# A nanobody against a putative glutathione-S-transferase from Ichthyocystis

The surface covered by the nanobody on its target, a putative glutathione-S-transferase from Ichthyocystis, consisted mostly of loops, with contributions from neighbouring helices. It combined hydrophobic side chains with acidic and basic ones.

Target sequence: MIEICSEEFPLGTVIALEELSVPYKIVKRVTNEKSLPPINYKQCYIVDTAPSGSTDHIYVHGSCAILEYLSDKYRMLIPDNYLDLLDTKQWLYWYCSYLEPFMPGIMGLSPLSIDKSSLLDRFSKINRQLERKKFLARLYSIADIVFYTAYKRFRQAYSDHSHYYSNLEEWMSTIEKRPAAVRAIEKAAASSH

Starting nanobody: QVQLQESGGGLVQAGGSLRLSCAASGNIDSDYIMGWYRQAPGKERELVAGINSRGVTRYADSVKGRFTISRDNAKNTVYLQMNSLKPEDTAVYYCAVGSYTGGFDAGDFEYWGQGTQVTVSS

Here is the predicted structure of the unmutated complex.
Amino acid sequence: MIEICSEEFPLGTVIALEELSVPYKIVKRVTNEKSLPPINYKQCYIVDTAPSGSTDHIYVHGSCAILEYLSDKYRMLIPDNYLDLLDTKQWLYWYCSYLEPFMPGIMGLSPLSIDKSSLLDRFSKINRQLERKKFLARLYSIADIVFYTAYKRFRQAYSDHSHYYSNLEEWMSTIEKRPAAVRAIEKAAASSH
Amino acid sequence: QVQLQESGGGLVQAGGSLRLSCAASGNIDSDYIMGWYRQAPGKERELVAGINSRGVTRYADSVKGRFTISRDNAKNTVYLQMNSLKPEDTAVYYCAVGSYTGGFDAGDFEYWGQGTQVTVSS
Repeated sequence: MIEICSEEFPLGTVIALEELSVPYKIVKRVTNEKSLPPINYKQCYIVDTAPSGSTDHIYVHGSCAILEYLSDKYRMLIPDNYLDLLDTKQWLYWYCSYLEPFMPGIMGLSPLSIDKSSLLDRFSKINRQLERKKFLARLYSIADIVFYTAYKRFRQAYSDHSHYYSNLEEWMSTIEKRPAAVRAIEKAAASSH
Repeated sequence: QVQLQESGGGLVQAGGSLRLSCAASGNIDSDYIMGWYRQAPGKERELVAGINSRGVTRYADSVKGRFTISRDNAKNTVYLQMNSLKPEDTAVYYCAVGSYTGGFDAGDFEYWGQGTQVTVSS
């Protein structure tokens, strides 16, 4: 069983689990003391109560690590081809280095730690990279899942800029139409106040 | 372009077995999924079984334990071994292929075969 421990609805992890057709439940826990890494992580993690090759529960912290763990365990949502895999990983790590730290500020949960024009420039570059492409890499992957959640939050916060990002809008529409994304978005709406 | 050749359908008595084959030719991606769908008269097409390039399988609940999907990567061929057949398994069976790492939703499949009839008499 996969348990998702998060105070905010974990849209990216839920989309991935819906794509994988893996049973999961969302639990609220304000502490992550057991099996914690030595660094201070965000309060979102998963518990795998039936890990491959272990009788112990496995705790995975961080959005990129969670998505990589799930794609590795269930052998989906990540390309097999070496060059496609490298492309996918570069996008995933770019997200975790250059977008993820700023998501609380974009969502209005904390002050934004970069200036607005620098943030807009990052999405402009992603928009150019998506020209005539269906996905960030050649194939649909965990990179698209995590960037979709980031762009969705950005679009909500900066709705007056969406018409400048036509490739991102088309790409987002492709992701949102997937049955797994539809189910995840519906669960997000049902769990909100 | 990918072309699909299905074979192995036919008439069988309840409790019997059939093996469906689907050979794929053309430009087949190393990251591909293959699946079997079926459509009974007056019903929507439904997933029977799927398999990805890494051997991950998925089955409809109605066929679990009775049907086995497998693939021969050297021949780009997918097989559906159907055991303990029931009259409710009567349908046209379609082979499908897609080049995505996603799940086994119908929208993930780009190429579809012509279908092969399976009829299970009681």

Residues are numbered sequentially along each chain, without an antibody numbering scheme. All structures and outcomes were computed predictions, untested by experiment.

In the starting model, all three of the binder's complementarity-determining regions (CDRs) met the target loop running from R75 to N81. CDR1 also reached target R138 and L139, CDR2 reached L20 and S21, and CDR3 extended to R178 and P179. Each variant was made from the running best, initially the starting nanobody.

## 1. S53D and Y100L

Together, S53D and Y100L left the binder's predicted hold looser than that of the running best. S53 in CDR2 had only grazed target D80, while Y100 in CDR3 had rested against target F135. The variant could not be placed reliably. Repulsion from D80 or loss of aromatic packing might have been responsible, but the two changes were not separated.

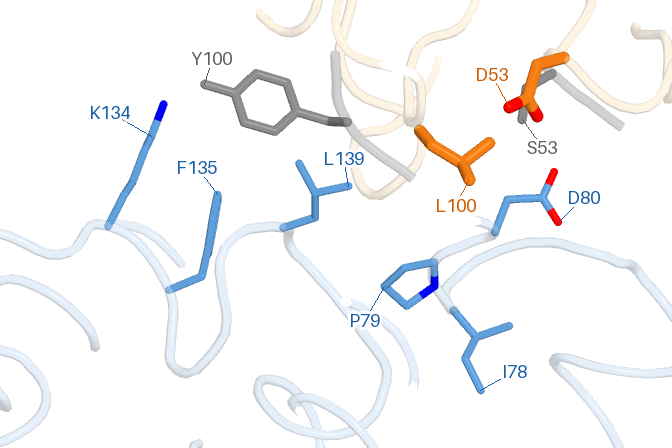
S53D and Y100L laid onto the earlier design's pose near target D80 and F135, with old side chains gray, new ones orange and target residues blue. Here and below, any dashes link polar atoms that lie close in one sampled model; the text counts only contacts that most of the models share.

## 2. R58N

With R58N, the binder was predicted to underperform the running best by a wide margin. R58 in CDR2 had hydrogen-bonded to target S21 and the backbone of L20. Asparagine may have been too short to reach this edge of the site, although no dependable binding geometry emerged to confirm it.

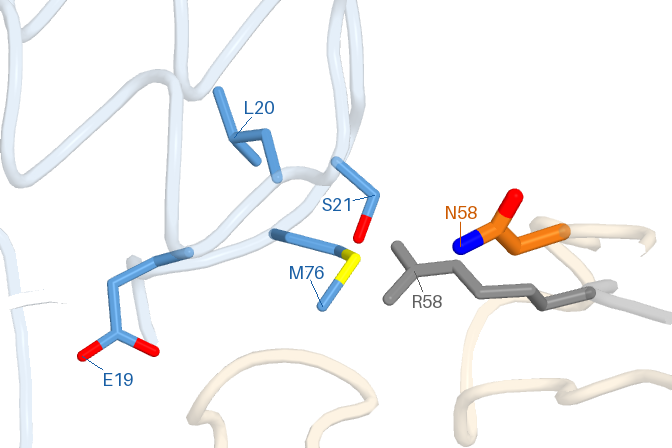
R58N beside target E19, L20, S21 and M76.

## 3. R54E

The effect of R54E was a far looser modelled hold. R54 in CDR2 had formed a salt bridge with target D80, lain against R75, and hydrogen-bonded to the backbone of I78 and P79. The variant's position was uncertain, but glutamate would face D80 with a like charge and could not donate arginine's side-chain hydrogen bonds.

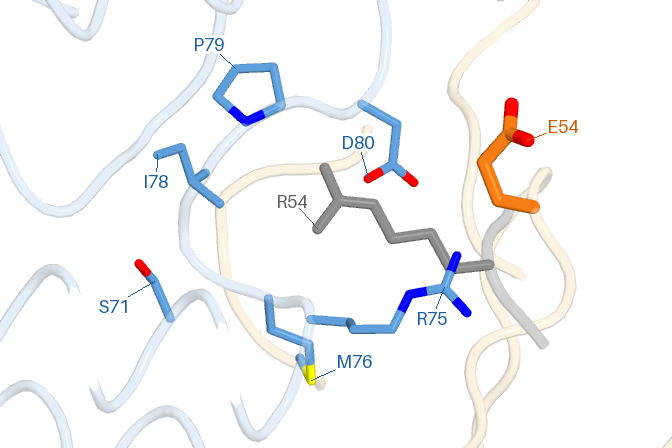
R54E with target R75, I78, P79 and D80.

## 4. S53L

S53L left the predicted hold looser. The CDR2 serine had made only marginal contact with target D80, and the leucine variant had no trustworthy placement. So slight a contact explained little, though a bulky hydrophobic group may have been ill suited beside a carboxylate.

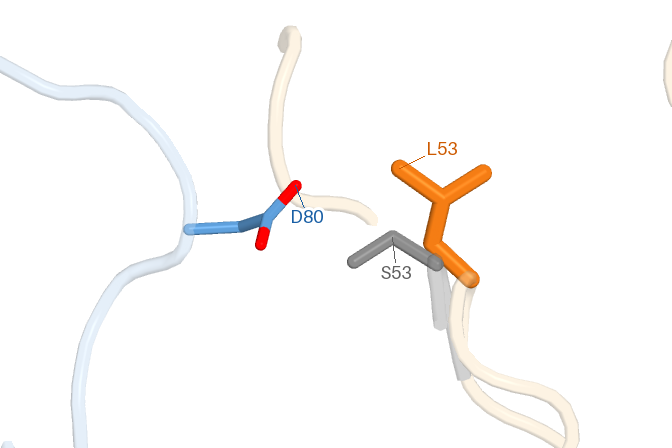
S53L next to target D80.

## 5. D31W

When D31W was assessed, the binder underperformed the running best in the prediction. D31 in CDR1 had nestled against target P79, D80 and L139 and hydrogen-bonded to the backbone of D80 and N81, despite the nearby negative charges of D80 and D84. Tryptophan's contacts remained unresolved. Its bulk and the loss of those bonds probably outweighed any relief from repulsion.

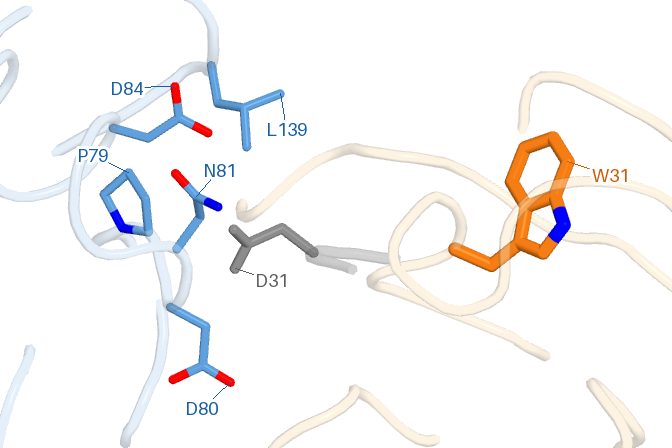
D31W laid onto the earlier design's pose, with target P79, D80, N81, D84 and L139.

## 6. T101Q

For T101Q, the computed effect was a looser hold. T101 in CDR3 had sat among target L77, I78, P79 and L139, pairing its backbone with that of L77 and hydrogen-bonding to the backbone of Y140. No clear arrangement was found for the variant. A longer polar side chain plausibly fitted this hydrophobic patch less well than compact threonine.

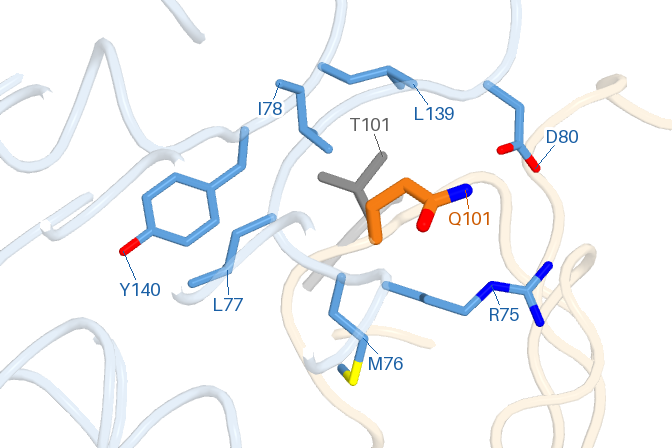
T101Q among target L77, I78, L139 and Y140.

## 7. G103F

G103F left the expected hold far looser. G103 in CDR3 had lightly brushed target E19, M76 and R178, and the variant could not be positioned with confidence. Phenylalanine may have lacked room, or the loop may have needed a backbone conformation most accessible to glycine.

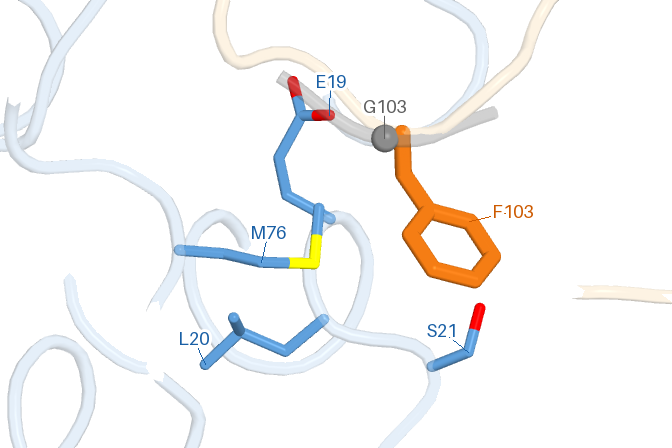
G103F near target E19, L20, S21 and M76.

## 8. G98A and A106E

Carrying G98A and A106E, the binder was predicted to outperform the running best, and both changes were kept. Neither CDR3 position made steady contact with the target before or after. Elsewhere, binder D31 lost its unfavourable closeness to the charge of target D80, and binder R58 lost its hydrogen bond to target S21. These contacts did not clearly explain the gain, which might have reflected an altered loop shape due to either change or both.

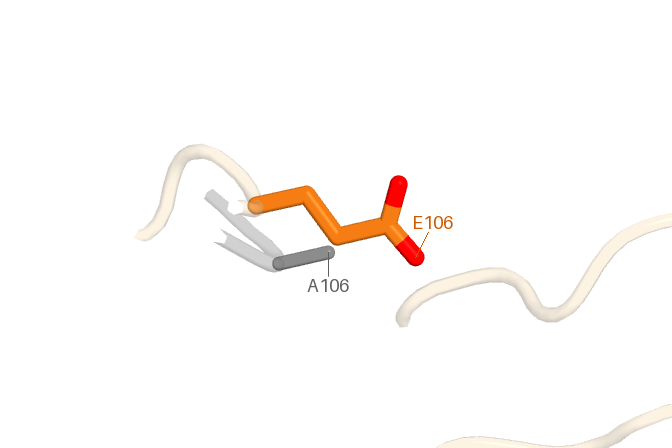
A106E, with no target residue close enough to be drawn.

## 9. S30R and G102N

The joint effect of S30R and G102N was a much looser predicted hold. S30 in CDR1 had skimmed target N81, and G102 in CDR3 had just reached target M76 and L77. The new contacts could not be established. Both changes added bulk near the target, so either could have caused crowding.

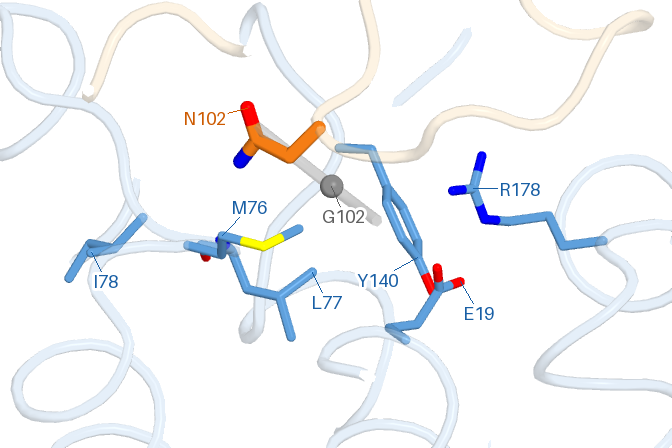
G102N with target M76, L77, Y140 and R178.

## 10. T101F

T101F left the modelled hold far looser. Threonine had combined packing against target L77, I78, P79 and L139 with hydrogen bonds to the target backbone, whereas the variant found no convincing position. Since polar glutamine and nonpolar phenylalanine both fared worse, threonine's small size and hydroxyl group seemed to matter more than hydrophobicity.

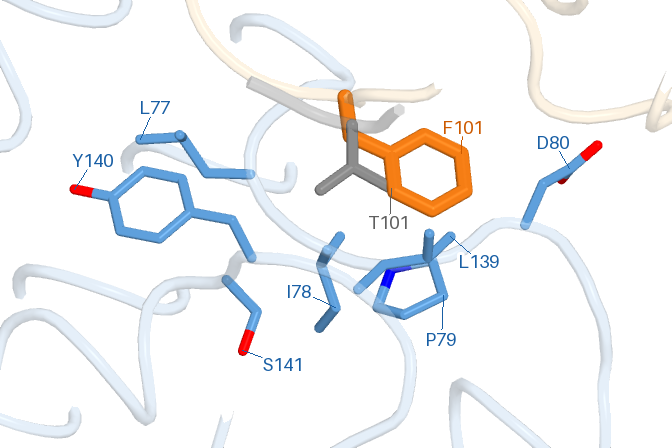
T101F among target L77, I78, P79, L139 and Y140.

## 11. R54E

Reassessed in the design carrying G98A and A106E, R54E was again predicted to fall far short of the running best. Arginine had still bridged to target D80 and bonded to the backbone of I78 and P79, while glutamate again gave an uncertain complex. Charge reversal appeared costly in either background.

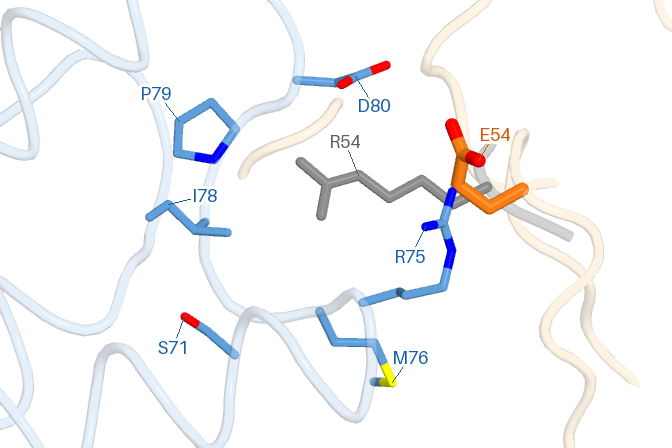
R54E laid onto the earlier design's pose, with target R75, I78, P79 and D80.

## 12. D31N and R54L

The computed result of D31N with R54L was a far looser hold. Both original residues had contacted target D80 and hydrogen-bonded to the backbone of its loop, but their replacements could not be located reliably. Leucine could not preserve the salt bridge, making R54L a plausible cause, although D31N was never assessed alone.

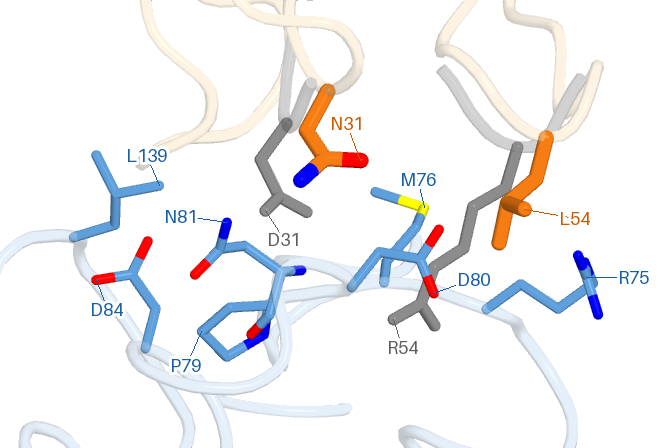
D31N and R54L laid onto the earlier design's pose, with target R75, P79, D80, N81 and D84.

## 13. R58Q

R58Q left the predicted hold tighter and was carried forward. By this stage R58 in CDR2 only grazed target S21, and glutamine made no steady contact. Binder D105 also lost its packing against target P179, so the contacts offered no evident reason for the gain. The contrast with R58N might have reflected glutamine's extra length, or a background in which arginine's hydrogen bonds had already gone.

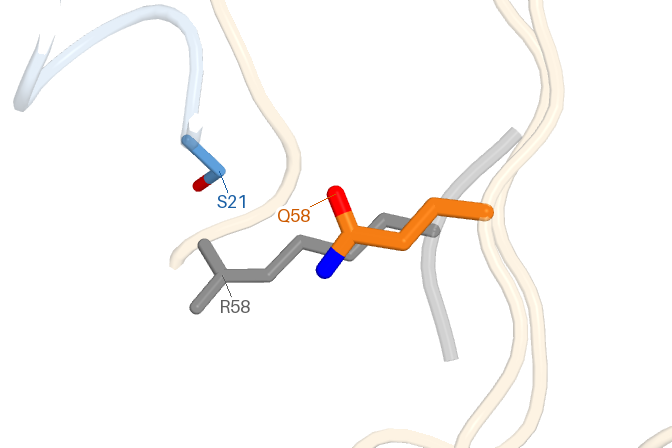
R58Q beside target S21.

## 14. S99N and D108F

With S99N and D108F, both in CDR3, the binder greatly underperformed the running best in the model. Position 99 stayed in faint contact with target L139. Position 108 exchanged a salt bridge with target R178 for packing against R178 and P179. Loss of the charge pair was the likelier cause, though S99N could have contributed.

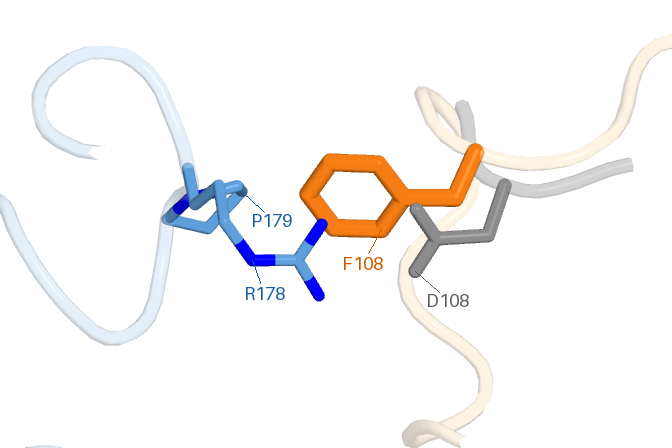
D108F with target R178 and P179.

## 15. Y100G

The effect of Y100G was a tighter predicted hold, and this variant became the running best. The CDR3 tyrosine had by then lain against target Y140 and hydrogen-bonded to R178, whereas glycine merely brushed target L139.

Binder R54 gained a hydrogen bond to the backbone of target R75, and binder Q58 gained one to target S21. Conversely, binder D31 again approached the charge of target D80, and binder T101 lost its packing and backbone pairing with target L77 and its bond to Y140. Removing the ring may have let the binder settle more favourably overall.

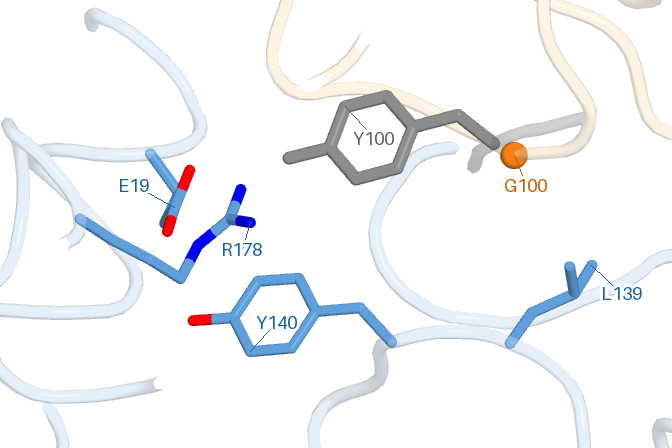
Y100G near target E19, L139, Y140 and R178.

## 16. T101I and D108W

Together, T101I and D108W in CDR3 left the expected hold far looser. T101 had hydrogen-bonded to the backbone of target L77 and I78. Isoleucine lay against L77, I78 and P79 and paired its backbone with L77, but had no hydroxyl to offer. Tryptophan replaced the salt bridge to target R178 with packing.

Binder D105 gained a salt bridge to target R183, while binder D31 and N52 lost hydrogen bonds to target N81 and R75, respectively, and D31 lost its packing against target D80. Hydrophobic contact apparently failed to compensate for the lost polar bonds, though neither change was isolated.

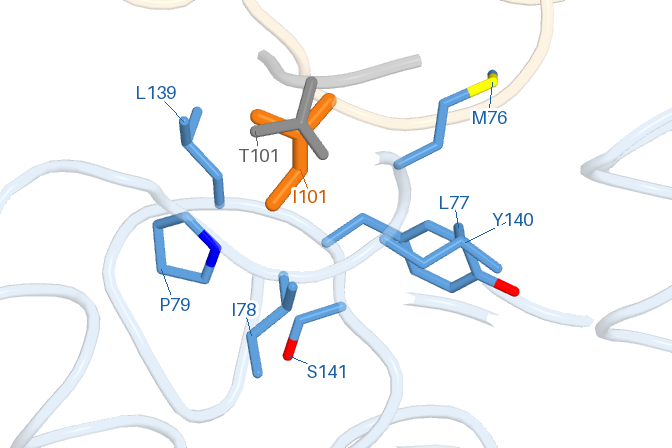
T101I among target L77, I78, P79 and L139.

## The best design and what the target favoured

The best design came from variant 15 and carried R58Q, G98A, Y100G and A106E. It was predicted to bind far better than the starting nanobody, with a confidently modelled interface.

Final sequence: QVQLQESGGGLVQAGGSLRLSCAASGNIDSDYIMGWYRQAPGKERELVAGINSRGVTQYADSVKGRFTISRDNAKNTVYLQMNSLKPEDTAVYYCAVASGTGGFDEGDFEYWGQGTQVTVSS

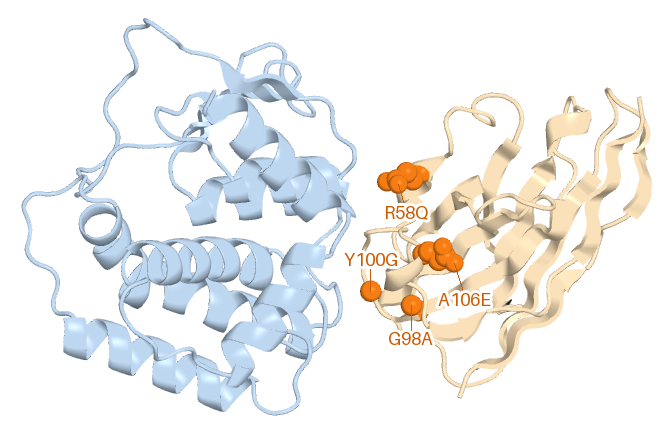
The whole final complex, with the target pale blue, the binder pale orange and the side chains that differ from the start as orange spheres.

The predictions favoured a binder that hydrogen-bonded to the backbone of the target's R75–N81 loop and matched the charges around it. Binder D31, N52, R54 and T101 supplied those bonds, while V56 lay against target R75 and M76. Salt bridges joined binder D29, R54 and D108 to target R138, D80 and R178, respectively. Binder D29, N52 and V56 were never varied.

The preferred binder residues were arginine at 54, aspartate at 31, compact threonine at 101 and probably an acid at 108. Gains came outside these anchors, from glutamine at 58, glycine at 100, and the pairing of alanine at 98 with glutamate at 106. The predictions argued against reversing the charge at 54, adding bulk at 31, 53, 101 or 103 and, less certainly, trading the salt bridge at 108 for an aromatic ring.